# Changes to a nanobody against FosA

The target is the bacterial glutathione transferase FosA: MTRVRGLNHVTLAVADVDRAVAFYRDLLGFRLRALWPEGAYLEAGPLWLCLSHDPAAAGQTRADYTHIAFDVAAEAFDELASQVAQAAPIWRENRSEGKSLYVLDPDGHKIELHDGSLESRLAAYRRDPCKGVTVFD

The starting nanobody, numbered sequentially, is: QVQLVESGGGLVQAGGSLRLSCAASGFPVASLKRYWYRQAPGKEREWVAAISGLTGVTEYADSVKGRFTISRDNAKNTVYLQMNSLKPEDTAVYYCYVKFFPDYWGQGTQVTVSA

Computed backbone of the complex, before any changes:
Amino acid sequence: MTRVRGLNHVTLAVADVDRAVAFYRDLLGFRLRALWPEGAYLEAGPLWLCLSHDPAAAGQTRADYTHIAFDVAAEAFDELASQVAQAAPIWRENRSEGKSLYVLDPDGHKIELHDGSLESRLAAYRRDPCKGVTVFD
Amino acid sequence: QVQLVESGGGLVQAGGSLRLSCAASGFPVASLKRYWYRQAPGKEREWVAAISGLTGVTEYADSVKGRFTISRDNAKNTVYLQMNSLKPEDTAVYYCYVKFFPDYWGQGTQVTVSA
Repeated sequence: MTRVRGLNHVTLAVADVDRAVAFYRDLLGFRLRALWPEGAYLEAGPLWLCLSHDPAAAGQTRADYTHIAFDVAAEAFDELASQVAQAAPIWRENRSEGKSLYVLDPDGHKIELHDGSLESRLAAYRRDPCKGVTVFD
Repeated sequence: QVQLVESGGGLVQAGGSLRLSCAASGFPVASLKRYWYRQAPGKEREWVAAISGLTGVTEYADSVKGRFTISRDNAKNTVYLQMNSLKPEDTAVYYCYVKFFPDYWGQGTQVTVSA
């Protein structure tokens, strides 16, 4: 049986590779694994993040809810979120189960830091079954 | 918060040399590309040189190539601009700059080159 096995990588278009690496490596704690004039590869645990230079990326932010959420350990969340919130604009207030911080990266990509999981979210819905959420096992 | 402090400006005769420094503090200064700009009286700021915080690769404006050298000392979080063979046309306030969000400018250091 052939099926998708997971997320292989995410690629973000960036106007300035050094600036983007400063955000993901120095602020968010990604590990830099490769660097060249037009891009970079970074990792955070199993996540492979690609940064690709594209001058057209400058100054563009999506109007809609589309974003990427990065996993943060619960015990590290408050300290990291405090540091990130001082450095990056917030684009949304958290209204969901679990701790989250919603910020823009330097190129205007919508980012979330989240300490929860799908399982913790579904467990919360099972304990308080409101508003038509159907949970599948 | 990023802070940038320039120093090393002064009065020098044409053909002379000066070394400017830009000391930086704040997060995440080490990865950011560091730029030098200058502004002569009555003119727009113009780019002079840049150095990558990650690779150390340098770039120069045509008007200063071969005369100016940008370098860095990561341990001191400082970038330098060595200016040789100075000309009266190099007279300007020199600014250190980093591009992040927001962008950060130093307050500048005056360089005056007398004929």

Every structure and outcome here is a computed prediction, not a laboratory measurement.

## F27I + S31Q

The binder's Phe27 lies against target Asp26 and Leu27, while its Ser31 touches target Ala22 and hydrogen-bonds to Arg25 and Asp26. Following F27I + S31Q, predicted binding is greatly impaired, and the starting sequence remains the working design. No reliable pose emerges; lost aromatic packing or disrupted hydrogen bonds could be responsible.

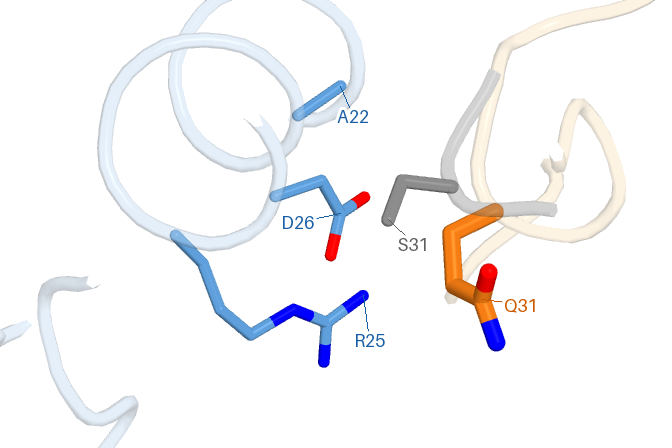
S31Q beside target Ala22, Arg25 and Asp26, with the old side chain gray, the new one orange and target residues blue. Throughout, dashed lines are the polar contacts of just the one model drawn; the discussion ignores those that don't recur across predictions.

## P28L + L32G + F101Y

Binder Pro28 and Leu32 both touch target Ala22, and Phe101 sits among target Phe23, Ala88, Pro89, Asp105 and Pro106. Together the changes make a looser predicted binder and are dropped. The variant cannot be placed confidently, which leaves the cause open.

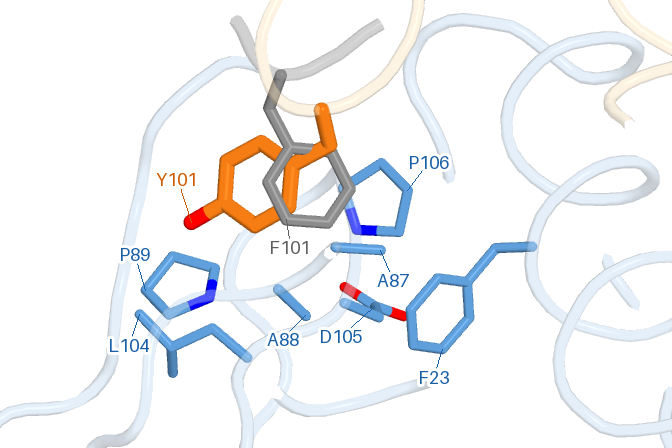
F101Y near target Phe23, Ala88, Pro89 and Pro106.

## G53A + F101M

Binder Gly53 only grazes target Asp18, while Phe101 occupies the patch around target Phe23. Against the working design, this pair wins by a wide margin on predicted binding and is carried forward.

The backbones of binder Ala53 and Leu54 now hydrogen-bond to target Asp18, and Met101 retains target Phe23, Ala88 and Pro106. Binder Leu32 leaves target Ala22. Alanine, less flexible than glycine, may steady CDR2, although neither change is tested alone.

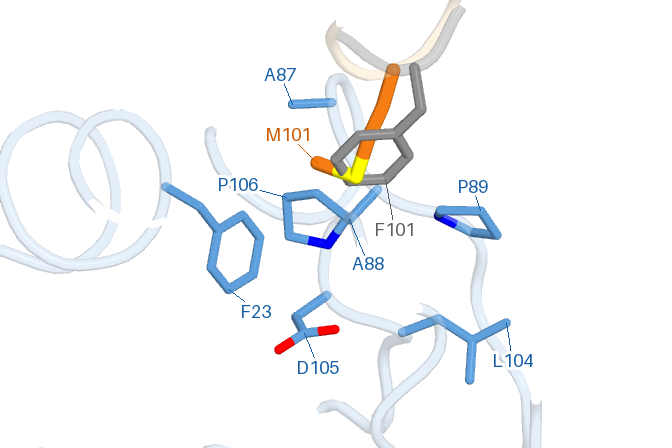
F101M near target Phe23, Ala88 and Pro106.

## L32R

Binder Leu32 now rests against target Arg19. Following L32R, modelled binding falls sharply, so leucine stays. There is no dependable pose, but repulsion between the two arginines is plausible.

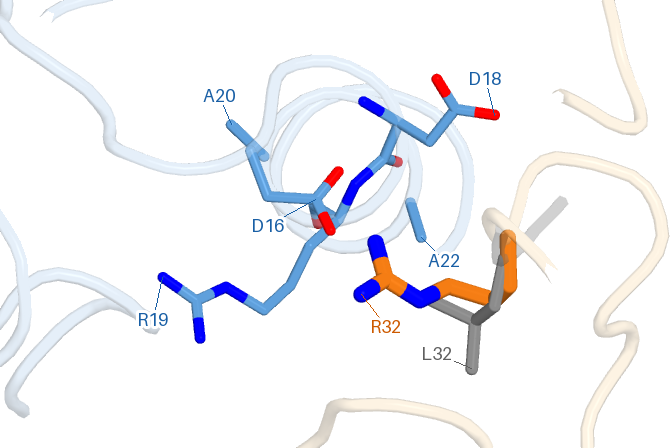
L32R laid onto the earlier design's pose, near target Asp18, Arg19 and Ala22.

## F27Y + L32D

Binder Phe27 contacts target Asp26 and Leu27, and Leu32 contacts target Arg19. These changes are expected to make a far looser binder and are discarded. Placement is uncertain. Aspartate could in principle pair with arginine, but leucine's nonpolar packing may matter more.

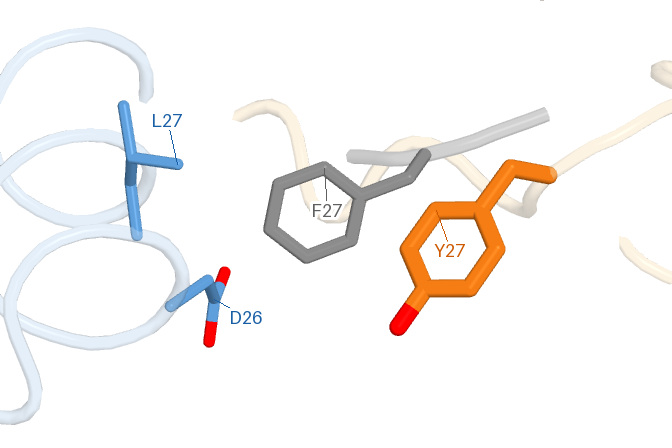
F27Y laid onto the earlier design's pose, beside target Asp26 and Leu27.

## L32M + Y35G

Binder Leu32 meets target Arg19, and Tyr35 hydrogen-bonds to target Asp16. Against the working design, the pair loses heavily on predicted binding.

Met32 only brushes target Ala22, and Gly35 makes no lasting contact. A new salt bridge from binder Lys33 to target Asp16 apparently fails to compensate.

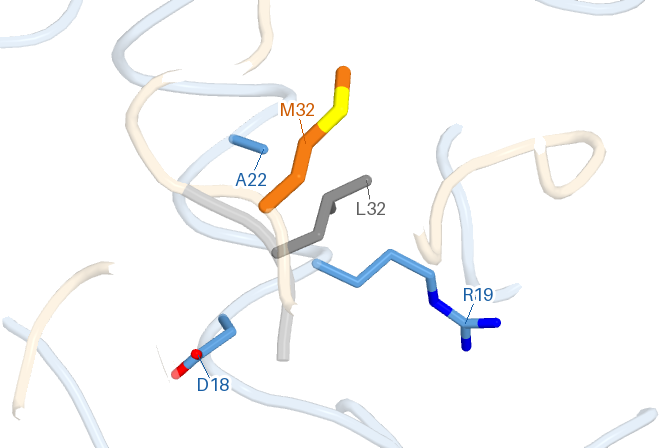
L32M near target Asp18, Arg19 and Ala22.

## L54Y

Binder Leu54 nestles against target Asp18, Val21 and Leu35, with a backbone hydrogen bond to that aspartate. Following L54Y, computed binding is much weaker, so leucine is retained.

Tyr54 reaches the target's Val21, Arg25, Leu32 and Leu35 but loses Asp18, and binder Ser31 loses its bond to target Arg25. The bulkier ring probably shifts the binder away from these polar anchors.

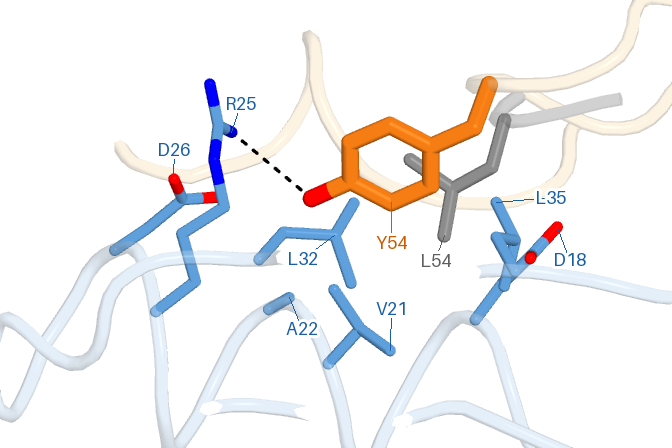
L54Y among target Asp18, Val21, Arg25, Leu32 and Leu35.

## L32H + T55D

Binder Leu32 and Thr55 lean on target Arg19 and Leu35, respectively. The changes make a much looser predicted binder and are not kept. No trustworthy pose results, though both put more polar groups at packing positions, which may be costly.

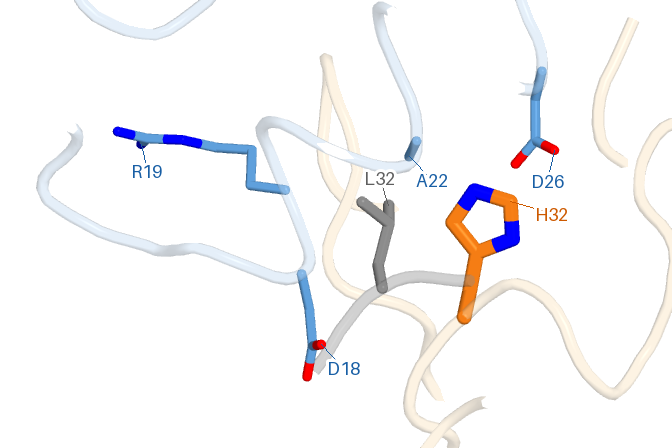
L32H near target Asp18, Arg19, Ala22 and Asp26.

## F27M + S31F + L32M

Binder Phe27, Ser31 and Leu32 line the target helix from Arg19 to Leu27. Against the working design, this variant is predicted to lose badly. Its pose is unresolved, but phenylalanine cannot supply the hydrogen bonds of a serine hydroxyl, which may contribute.

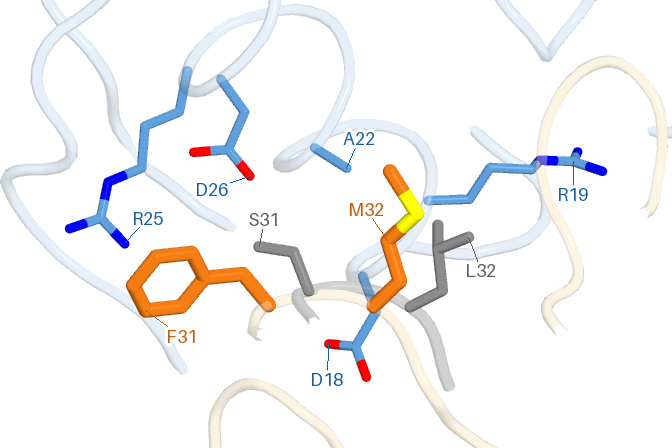
S31F + L32M beside target Arg19, Ala22, Arg25 and Asp26.

## F27Y + L32E

Binder Phe27 covers target Asp26 and Leu27, while Leu32 adjoins target Arg19. Following F27Y + L32E, predicted binding is severely impaired, and both changes are dropped. The pose is again uncertain. Both acidic replacements of Leu32 come with F27Y, so the effects cannot be separated.

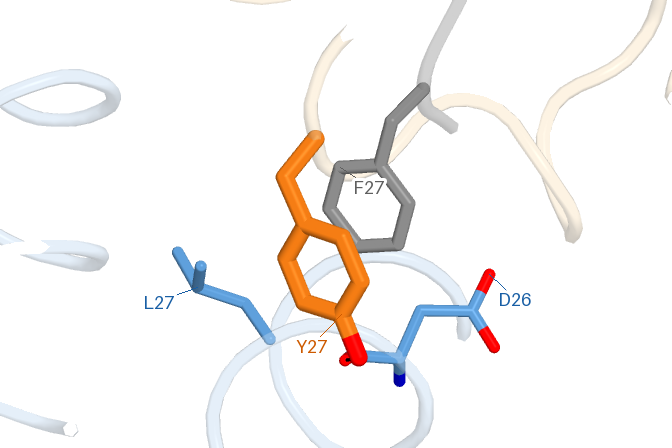
F27Y beside target Asp26 and Leu27.

## L32Y + Y35R

Binder Leu32 touches target Arg19, and Tyr35 bonds to target Asp16. The pair is expected to bind far more loosely than the working design. Without a credible pose, nothing shows that Arg35 finds the aspartate or that Tyr32 fits.

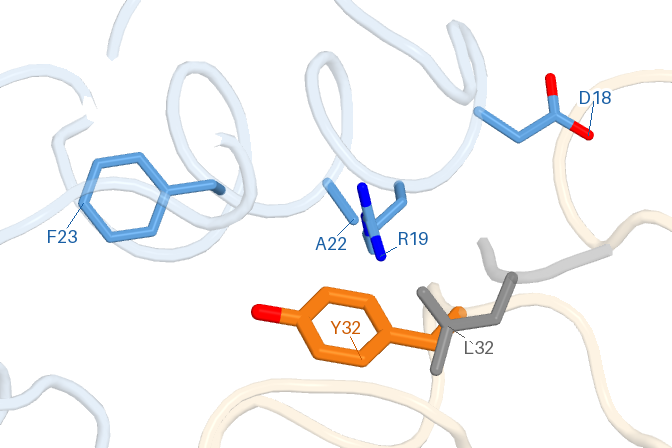
L32Y near target Asp18, Arg19, Ala22 and Phe23.

## F27Y + S52Q + L54N

Binder Phe27 touches target Asp26 and Leu27, while Ser52 and the Leu54 backbone bond to target Asp18. Against the working design, the trio suffers a large predicted loss.

Tyr27 keeps only target Leu27. Gln52 still bonds to target Asp18, but the backbone bonds from binder positions 53 and 54 disappear, and Asn54 misses target Val21. A weakened CDR2 grip is one likely cause.

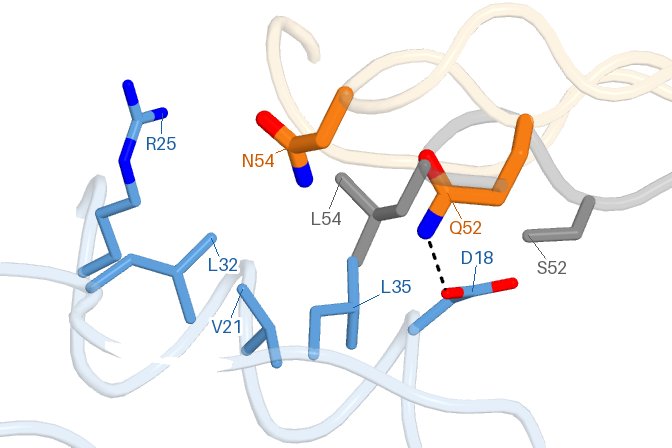
S52Q + L54N near target Asp18, Val21, Leu32 and Leu35.

## S31R + T55S

Binder Ser31 bonds to target Arg25 and Asp26, and Thr55 touches target Leu35. Following these changes, modelled binding drops steeply, and neither is kept. No firm pose emerges; arginine may crowd the helix, and serine lacks threonine's methyl group for packing.

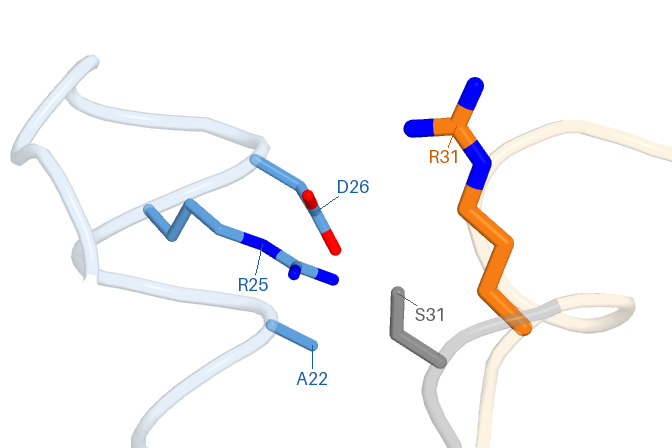
S31R laid onto the earlier design's pose, beside target Ala22, Arg25 and Asp26.

## D103E

Binder Asp103 has no persistent target contact. D103E makes a tighter predicted binder and joins the working design.

Glu103 makes no stable contact either. Binder Met101 gains target Ala87, while Phe100 leaves target Arg19. The contacts do not clearly explain the gain, which may reflect an adjustment of CDR3.

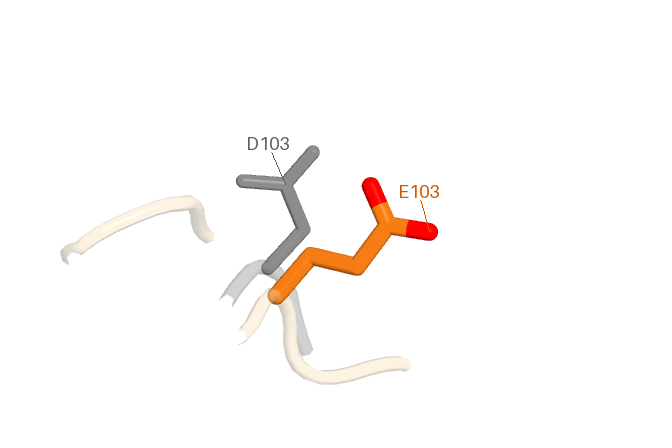
D103E, with no target residue close enough to draw.

## P28A

Binder Pro28 rests on target Ala22. Against the working design, P28A loses by a large margin on computed binding.

Ala28 merely skims target Ala22 and Asp26, and binder Met101 loses target Ala87. Proline's ring probably provides both packing and loop rigidity.

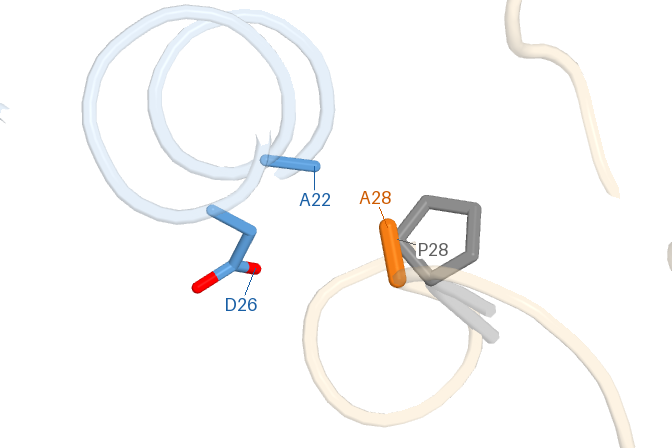
P28A beside target Ala22 and Asp26.

## K33L

Binder Lys33 lies against target Asp18. Following K33L, predicted binding is far poorer, so lysine stays.

Leu33 has no steady partner, and binder Ser31 and Leu54 lose their bonds to target Arg25 and Asp18, respectively. A positive charge near the aspartate may help seat both loops.

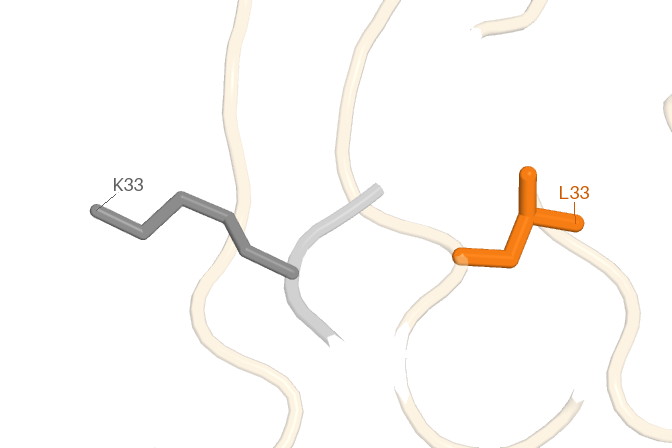
K33L with the old binder laid onto the new pose and no target residue close enough to draw.

## R34K + M101F + P102R

Binder Met101 touches target Phe23, Ala87, Ala88 and Pro106; the binder's Arg34 and Pro102 have no regular target partners. Together the changes make a tighter predicted binder, and all are carried forward.

The restored Phe101 adds target Pro89 and Asp105, and binder Phe100 gains target Pro106. Lys34 and Arg102 form no lasting target contacts. Fuller aromatic packing is a plausible reason, though indirect help from the other changes is possible.

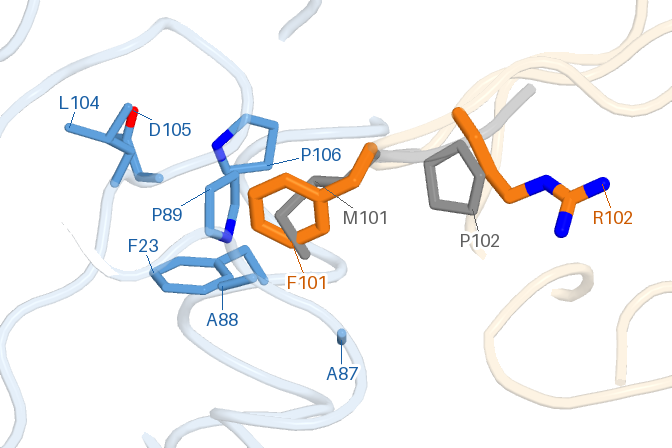
M101F + P102R with target Phe23, Ala87, Pro89, Asp105 and Pro106.

## S52N + T55I + K99E

Binder Ser52 bonds to target Asp18, Thr55 touches target Leu35, and Lys99 sits near the similarly charged target Arg19. Against the working design, the variant loses on predicted binding and is set aside.

Glu99 forms a salt bridge with target Arg19, Ile55 adds target Trp36 and Pro37, and Asn52 still bonds to target Asp18. However, binder Leu54 loses its packing and backbone bond to that aspartate, which may outweigh the gains.

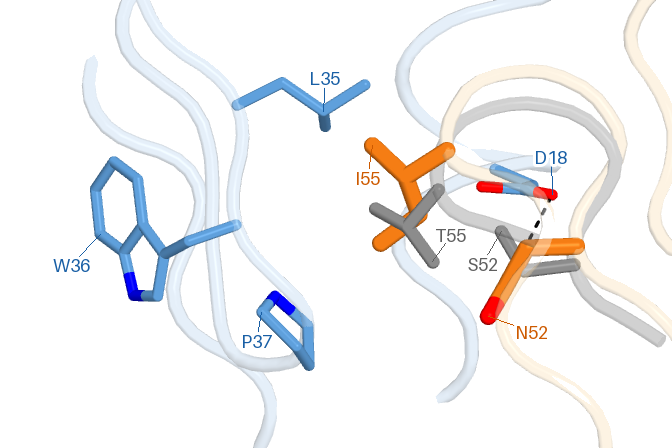
S52N + T55I near target Asp18, Leu35, Trp36 and Pro37.

## What FosA wants from a binder

The best design carries R34K + G53A + P102R + D103E and is predicted to bind far better than the start: QVQLVESGGGLVQAGGSLRLSCAASGFPVASLKKYWYRQAPGKEREWVAAISALTGVTEYADSVKGRFTISRDNAKNTVYLQMNSLKPEDTAVYYCYVKFFREYWGQGTQVTVSA

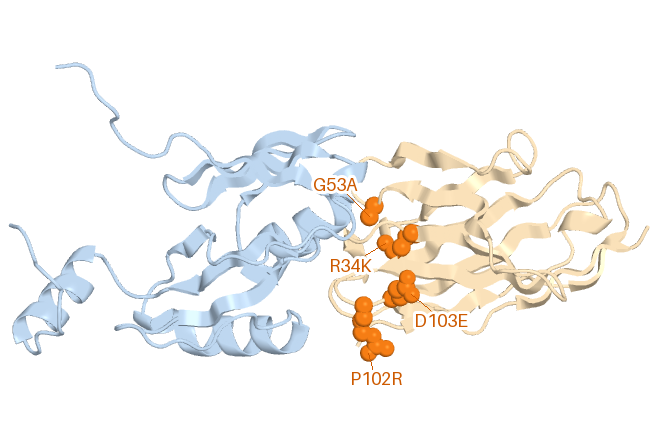
The final complex, with the target pale blue, the binder pale orange and side chains that differ from the start as orange spheres.

Along the target helix, the predictions favor a binder with aromatic Phe27, rigid Pro28, small hydrogen-bonding Ser31 and aliphatic Leu32. Around target Asp18, they favor positive Lys33 and hydrogen bonds from Ser52 and the Ala53 and Leu54 backbones. The largely nonpolar target patch around Phe23 and Pro106 suits the binder's aromatic Phe100 and Phe101. Single changes support the choices at binder positions 28, 32, 33 and 54, as well as Glu103 outside the contact surface; the others rest on combined changes or modelled contacts.

The predictions disfavor charge at binder position 32, bulk at 31 and tyrosine at 54. They also argue against trading backbone hydrogen bonds to target Asp18 for extra packing or salt bridges elsewhere.